The surface covered by this binder, a minibinder of three helices, was a mostly helical face of the target, an HEPN domain-containing protein from an unclassified Candidatus Bathyarchaeota archaeon. The face combined three kinds of ground: a greasy centre, a polar strip of serine and asparagine, and a border rich in arginine. All the structures and binding effects described here were computed, not measured, so whether any of these designs binds is unknown.

Target sequence: MSTSRLVGRMIRRAQEARKSADANLSTGLFNLACISAYQFIQLMIRARIIERTGAEPRARGITGLLKALAEALGREEEVSRFLEERKDDIAFLEELYGRSRREPSSCTHEEAERFVMIADRIVGFVESVVEEAGPS

Starting binder sequence: DLDELIEEIKEFIKENIEVAAKRTGLSKEELKEAAKSSYKTLAIAFAKEQGGDLSDEDLKKVVEALEQ

Modelled complex:
């Protein structure tokens, strides 16, 4: 599979995960909402790294993925500022995602709503910094 | 092992549906239908935690098994 087709598929899967998060929130499936929103973040960041570098990143967490994206784009200062500003939000996501996977029914409505809101902020930042960096 | 992955996801979905049914009063059948939108996402997420990526063929098999 070509890099372009892989990236397109990953973005489509990210968008599907984002829609699933909304459906899960509306039906009380809050752990599934968190998992879906986490996949949205993961797939979008990974897709943009692969698009820029042609290679799957080795980083696994949101902080590591954002740092890898920053290096790929040459936007390290802007991304470092975002990471510093949002470090508590990112820690919240990583902790809650882990809990959501280990302990079924552990996420509250409020936690899942916050998770999705932060996920949108992170992906919005990713798309903005990619656009500002321009074509490779 | 796909069979072990499928059973792990089924158990996870079952437990989440039981809680959501109590929260909302929706039937388990309604919630199972609603959860279908997440099956692909769950398959990808659970496989990744086991250190693997699913091929397109295996992903399709997992999702179909969850829909049974």
């Amino acid at each position: 599979m070509s890099t372009s087709r892989l990236v397109g598929r990953m973005i489509r899967r990210a968008q599907e995960a984002r829609k699933s998060a909304d459906a899960n929130l509306s039906t009380g499936l809050f752990n599934l909402a968190c998992i879906s929103a986490y996949q949205f973040i993961q797939l979008m960041i990974r897709a943009r790294i692969i698009e820029r570098t042609g290679a799957e990143p080795r980083a696994r967490g949101i902080t590591g993925l954002l740092k890898a994206l920053a290096e790929a784009l040459g936007r390290e200062e802007e991304v470092s500022r975002f990471l510093e500003e949002r470090k508590d939000d990112i820690a919240f996501l990583e902790e809650l995602y882990g809990r959501s996977r280990r302990e079924p029914s552990s996420c509250t409505h409020e936690e899942a709503e916050r998770f999705v809101m932060i996920a949108d902020r992170i992906v919005g930042f990713v798309e903005s910094v990619v656009e500002e960096a321009g074509p490779s | 092992d796909l069979d072990e992955l499928i059973e792990e996801i089924k158990e996870f979905i079952k437990e989440n549906i039981e809680v959501a049914a109590k929260r909302t009063g929706l039937s388990k059948e309604e919630l199972k239908e609603a959860a279908k939108s997440s099956y692909k996402t769950l398959a990808i997420a659970f496989a990744k935690e086991q250190g693997g990526d699913l091929s397109d063929e295996d992903l399709k098999k997992v999702v179909e098994a969850l829909e049974q």

In the starting model, the binder's first helix lay over the greasy centre. Its Phe12 was buried against the target's Leu32, Ile35, Ser100, Arg101 and Pro104, its Ala20 sat close on Gly28 and Leu29, and its Arg23 reached the backbone of Gly28 and Cys107. The second helix followed the polar strip, with Ser37 and Ser38 beside the target's Ser20 and Asn24, and Thr41 over Ala17, Ser36 and Gln39. Towards the border, the binder's Lys40 paired with the target's Glu16, and Asp56 on the third helix paired with Arg9 and Arg13. Each variant below was built on the best design so far, which at first was this starting design.

The first variant joined two swaps, glutamate 15 to lysine on helix 1 and leucine 59 to valine on helix 3. The predicted affinity conferred by the pair equalled that of the best design so far, which was kept. Residue 15 rested on the target's Pro104 before and after, and residue 59 only skirted Arg13 in either form. Proline carries no charge, which may be why reversing the charge at position 15 mattered so little.

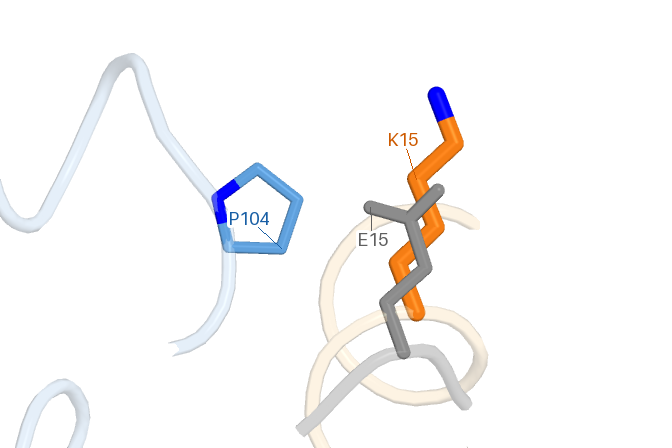
Glutamate 15 to lysine beside the target's Pro104, with the old side chain in gray, the new one in orange and the target in blue. Dashes in these pictures mark polar contacts in a single prediction; the discussion ignores those that don't recur across predictions.

The next swap was threonine 41 to serine, midway along helix 2. Under it, the predicted affinity of the binder moved upward, and the variant became the best design so far. Serine gave up threonine's contacts with the target's Ala17 and Ser36 and kept only Gln39. Nearby, the binder's Ser37 gained a side-chain hydrogen bond to Ser20, and Ser38 now touched Leu32. The smaller residue may have let the helix settle closer to the polar strip, though the contacts alone do not prove it.

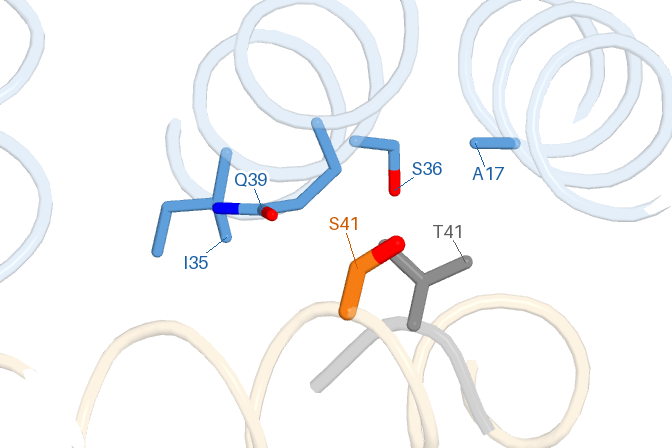
Threonine 41 to serine, near the target's Ala17, Ile35, Ser36 and Gln39.

Asparagine 16 to tyrosine, on helix 1, was then paired with serine 37 to asparagine, on helix 2. Introducing the two together gave a predicted decline in binding, and neither was carried forward. Asparagine 16 had touched Leu32 and bonded to the backbone of the target's Ser105. Tyrosine spread over Leu29, Asn31, Leu32 and Pro104 and bonded to the backbone of Phe30 instead, while Asn37 exchanged its side-chain bond to Ser20 for one to Asn24. The binder's Phe12 lost its hold on Ser100 and Pro104, so the bulkier tyrosine may have displaced it, but the variant cannot say which swap was to blame.

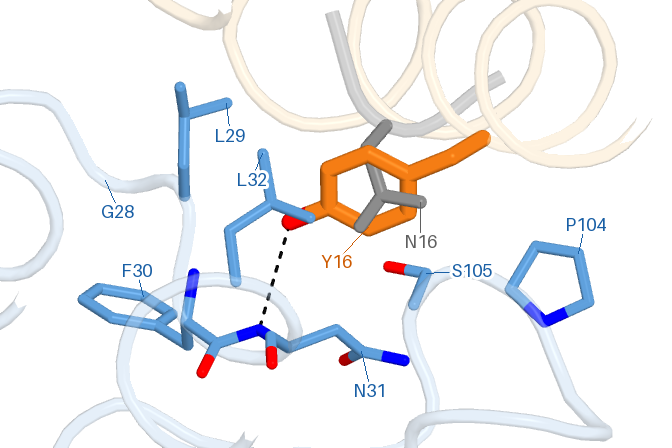
Asparagine 16 to tyrosine, among the target's Leu29, Phe30, Asn31, Leu32, Pro104 and Ser105.

Lysine 40 to glutamate reversed a charge on helix 2. The predicted affinity it conferred was level with that of the best design so far, which stayed in place. Lysine had paired with the target's Glu16 while lying near Arg13, a residue of its own charge. Glutamate paired with Arg13 instead, so one salt bridge probably stood in for the other.

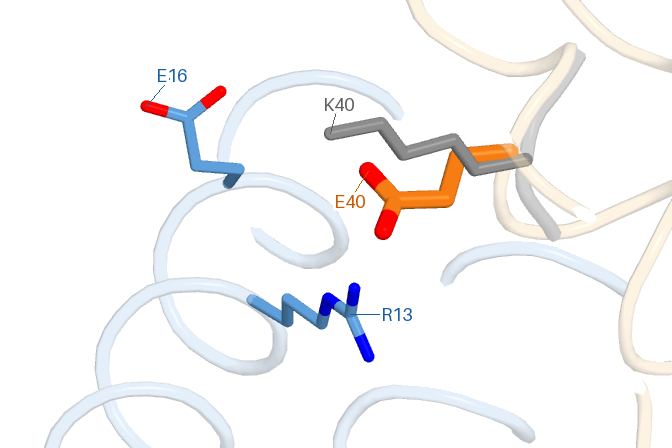
Lysine 40 to glutamate, between the target's Arg13 and Glu16.

Lysine 48 to glutamine altered the far end of helix 2. Under this swap, the predicted affinity did not move, and the design was left unchanged. Lysine had sat near the target's Arg46, positive beside positive. Glutamine removed that repulsion but made only glancing contact with Gln39, Arg60 and Tyr97, so it probably offered little in return.

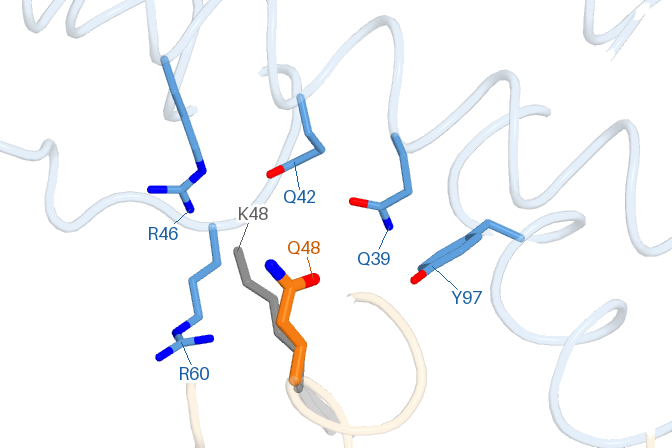
Lysine 48 to glutamine, near the target's Gln39, Arg46, Arg60 and Tyr97.

Phenylalanine 12 to tryptophan and alanine 20 to glycine, both on helix 1, were introduced together, and the result was a predicted decline in binding. The best design so far was retained. Tryptophan still covered Leu32, Ile35 and Pro104, added Asn31, and bonded to the backbone of the target's Ser100 and Arg101. Glycine, with no side chain beyond a hydrogen, was left with only faint contact with Gly28 and Leu29. The larger ring may have fitted the greasy centre poorly, or the loss of alanine's methyl group may have counted; the two effects were not separated.

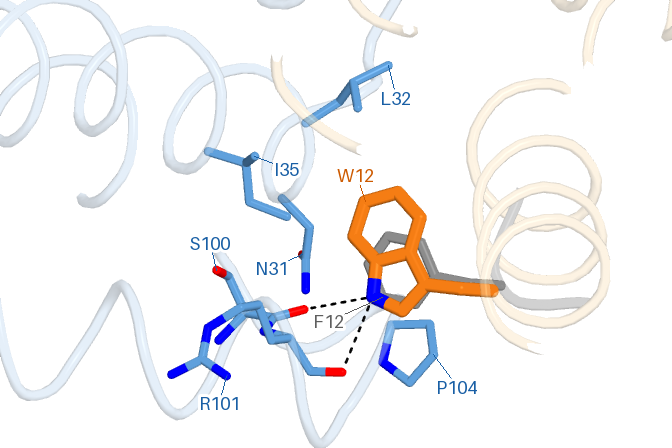
Phenylalanine 12 to tryptophan, over the target's Asn31, Leu32, Ile35, Ser100, Arg101 and Pro104.

Lysine 14 to glutamate changed a helix 1 residue that had no lasting contact with the target. The predicted affinity conferred by the swap matched that of the best design so far, which was kept. Glutamate had no lasting contact either, which probably explains the result.

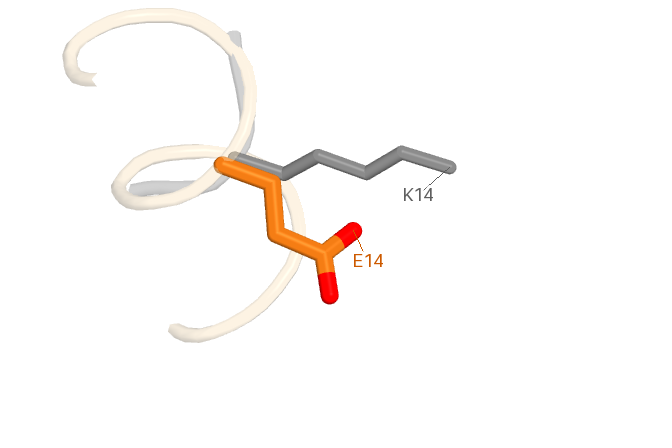
Lysine 14 to glutamate, with no target residue close enough to be drawn.

Alanine 35 to threonine was made on helix 2, at the edge of the target's Leu29 and Leu32. Under this swap the predicted affinity stayed where it was, and alanine was retained. Threonine rested on both leucines, which alanine had only grazed. Part of its side chain is polar, which may have limited what that extra contact was worth.

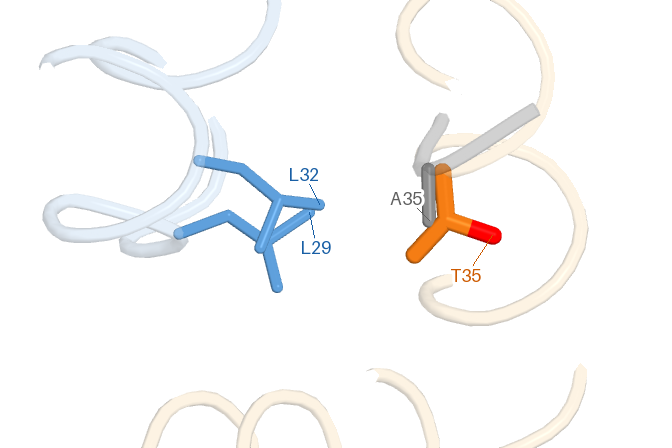
Alanine 35 to threonine, beside the target's Leu29 and Leu32.

Glutamate 67 to alanine, near the end of helix 3, brought no predicted shift in binding, and the swap was not adopted. Neither side chain had a lasting contact with the target, so the loss of a charge here probably went unnoticed.

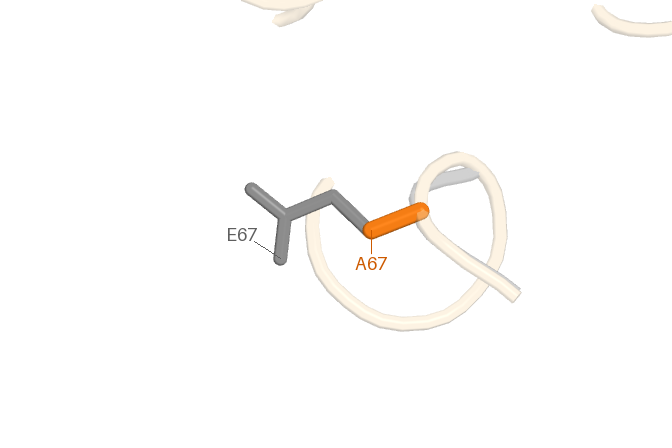
Glutamate 67 to alanine, with no target residue close enough to be drawn.

Alanine 20 to leucine enlarged a helix 1 side chain that lay directly on the target's Gly28 and Leu29. The predicted affinity it conferred trailed that of the best design so far by a wide margin, and alanine was kept. The model no longer settled on a trustworthy placement of the binder, so the new contacts cannot be read. Leucine was probably too bulky for so close an approach.

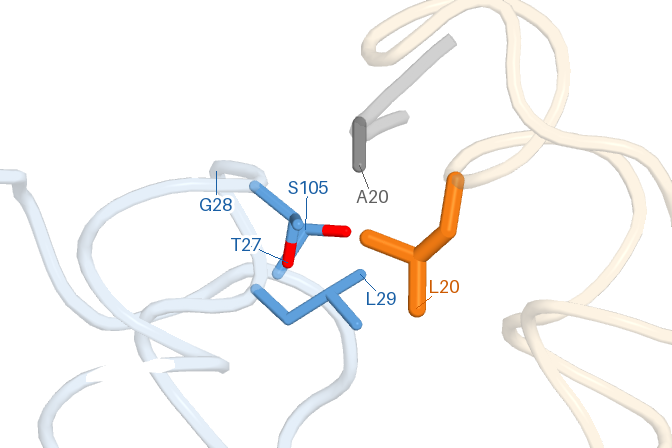
Alanine 20 to leucine, near the target's Thr27, Gly28, Leu29 and Ser105.

Glutamate 49 to tyrosine, on helix 2, came with leucine 59 to glutamine, on helix 3. Under the pair, the predicted affinity held steady, and the earlier residues stayed. Glu49 had formed a salt bridge with the target's Arg101, whereas Tyr49 found no lasting partner. The binder's Lys40 also lost its pairing with Glu16, and Asp56 lost Arg13. The contacts do not explain why such losses cost so little.

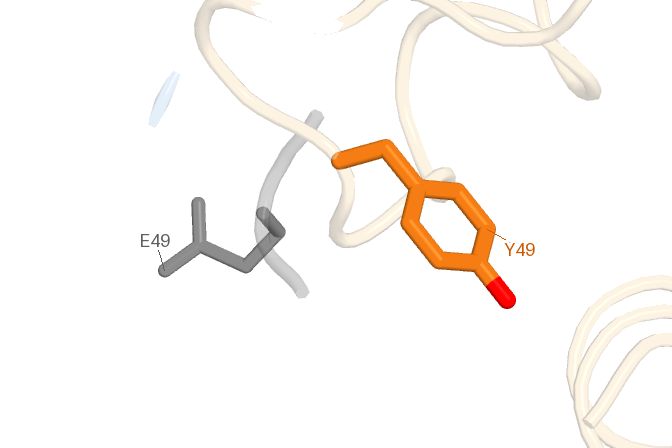
Glutamate 49 to tyrosine, with the old binder laid onto the new pose and no target residue close enough to be drawn.

Serine 41 to arginine returned to the middle of helix 2. Introducing it gave a large predicted decline in binding, and serine was kept. Arginine made more contacts than serine, touching Ala17, Ser36 and Gln39 and bonding to the target's Ser20 and Ser36. Yet the binder's Ser37 lost its backbone bond to Ser20, which suggests that the long side chain pushed the helix out of place.

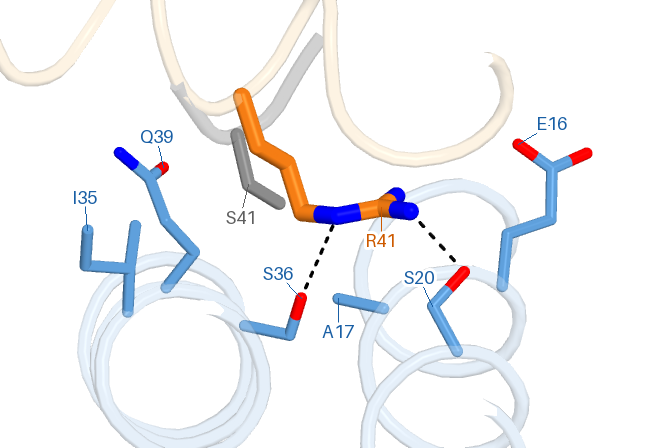
Serine 41 to arginine, among the target's Glu16, Ala17, Ser20, Ile35, Ser36 and Gln39.

Serine 37 to threonine was combined with lysine 48 to glutamate, both on helix 2. The predicted affinity conferred by the pair exceeded that of the best design so far, and the variant took its place. Threonine kept serine's contacts with the target's Ser20, and the binder's neighbouring Ser38 gained bonds to that residue. Glu48 replaced a lysine that had faced Arg46 with a salt bridge to Arg101 and a hydrogen bond to Tyr97. A negative charge suits this arginine-rich border, but the gain belongs to the pair, since neither swap was tested alone.

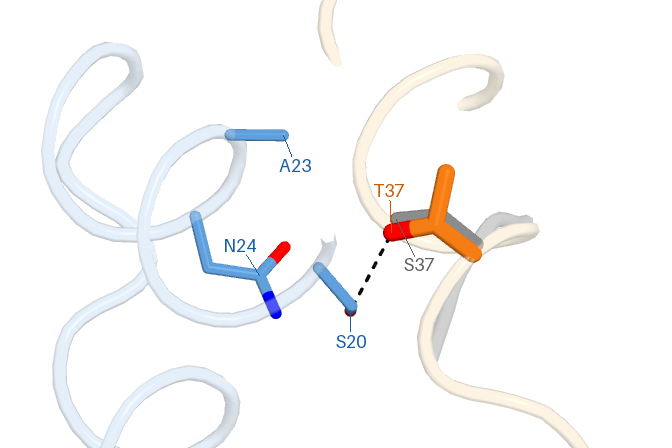
Serine 37 to threonine, near the target's Ser20, Ala23 and Asn24.

Serine 38 to alanine removed a hydroxyl group from the polar strip. Under this swap, the predicted affinity neither rose nor fell, and serine remained. Its side-chain bonds to the target's Ser20, Asn24 and Ser36 disappeared, while the backbone bond to Ser20 and the contact with Leu32 survived. Those surviving contacts may have been enough to hold the helix.

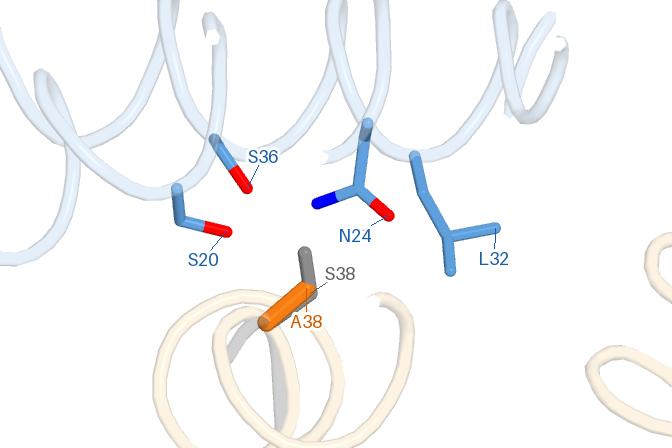
Serine 38 to alanine, near the target's Ser20, Asn24, Leu32 and Ser36.

Threonine 37 to serine was joined by lysine 40 to proline, again on helix 2. Introducing both gave no predicted shift in binding, and the best design so far stood. Ser37 kept both hydrogen bonds to the target's Ser20 but not threonine's packing against it, and Pro40 could not replace lysine's salt bridge with Glu16. The binder's Phe46 gained contact with Arg101, which may have offset part of the loss.

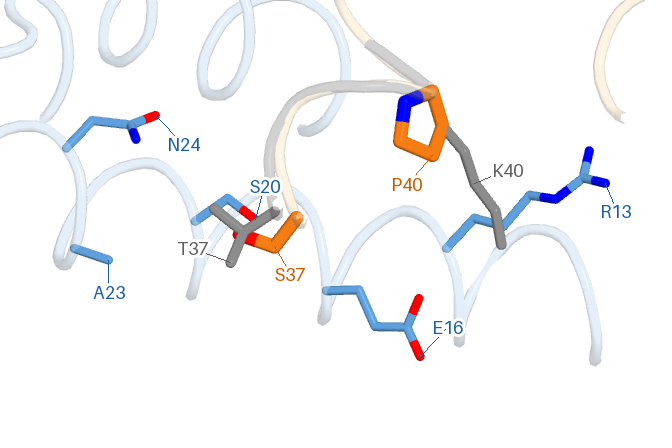
Threonine 37 to serine and lysine 40 to proline, near the target's Arg13, Glu16, Ser20, Ala23 and Asn24.

Lysine 61 to arginine exchanged one positive side chain for another on helix 3. The predicted affinity it conferred equalled that of the best design so far, which was not altered. Neither residue had a lasting contact with the target, and the charge was the same, so little change would be expected.

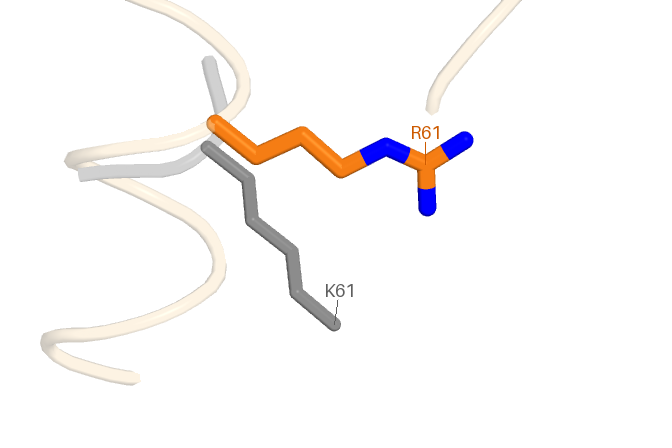
Lysine 61 to arginine, with no target residue close enough to be drawn.

Valine 19 to alanine trimmed a helix 1 side chain that lay against the target's Ser105. Under this swap, the predicted affinity was unmoved, and valine was retained. Alanine only brushed Ser105. That small polar residue probably gave valine little greasy surface to cover, so little was lost.

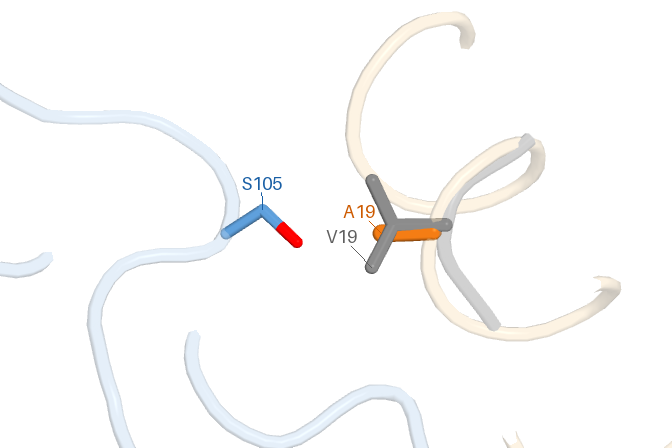
Valine 19 to alanine, beside the target's Ser105.

Lysine 40 to serine tested position 40 by itself. Introducing it gave no predicted shift in binding, and lysine stayed. Serine was too short and uncharged to keep the salt bridge with the target's Glu16, which suggests that this pairing contributed little to the predicted affinity.

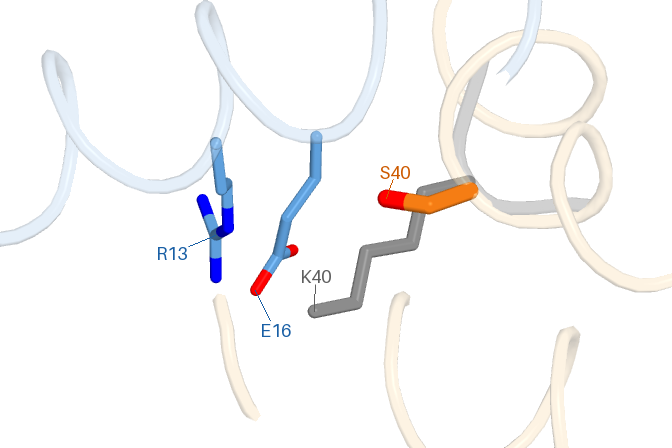
Lysine 40 to serine, near the target's Arg13 and Glu16.

Alanine 34 to leucine and glutamate 48 to arginine were introduced together on helix 2. The predicted affinity they conferred trailed far behind that of the best design so far, and neither was adopted. Leu34 still lay against the target's Thr27, but the binder's Leu31 lost its own contact there. Arg48 gave up the salt bridge with Arg101 and the bond to Tyr97, and came to lie near Arg46 and Arg60. Repulsion between positive charges may have contributed, as may the added bulk at position 34; the variant does not apportion the loss.

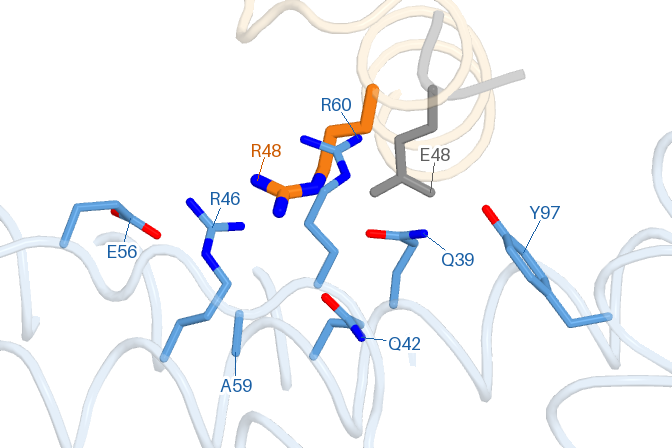
Glutamate 48 to arginine, near the target's Gln39, Arg46, Arg60 and Tyr97.

The overall best was therefore the variant that carried serine 41, threonine 37 and glutamate 48, and its predicted affinity was far above that of the starting design.

Final binder sequence: DLDELIEEIKEFIKENIEVAAKRTGLSKEELKEAAKTSYKSLAIAFAEEQGGDLSDEDLKKVVEALEQ

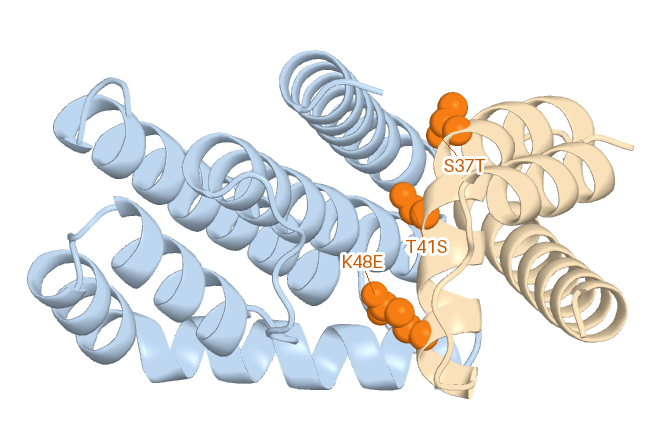
The whole final complex, with the target in pale blue, the binder in pale orange and the side chains that differ from the start shown as orange spheres.

Taken together, the predictions favored a binder that kept a compact first helix over the target's greasy centre. Phe12 filled the space between Leu32, Ile35 and Pro104, and position 20 called for a small residue: leucine was strongly disfavored against Gly28 and Leu29, and glycine was no help in its one test, alongside tryptophan 12. Asn16 was best left alone, although its only replacement, tyrosine, was tried with a second swap.

On helix 2, the clearest lesson came from position 41, where serine was predicted to be better than threonine and far better than arginine, even though both made more contacts. Position 37 suited a small hydroxyl residue, serine or threonine, facing Ser20. At position 48, glutamate was favored near Arg101 and Tyr97, while a positive charge was best avoided there; both points rest on paired swaps, and glutamine alone gained nothing.

Other positions were tolerant. Position 40 accepted every residue tried, and changes at positions 14, 19, 35, 38, 61 and 67 left the predicted affinity about where it was. What this target appeared to want was a close fit with small residues at the tight points and negative charge towards its arginines, rather than the greatest possible number of contacts.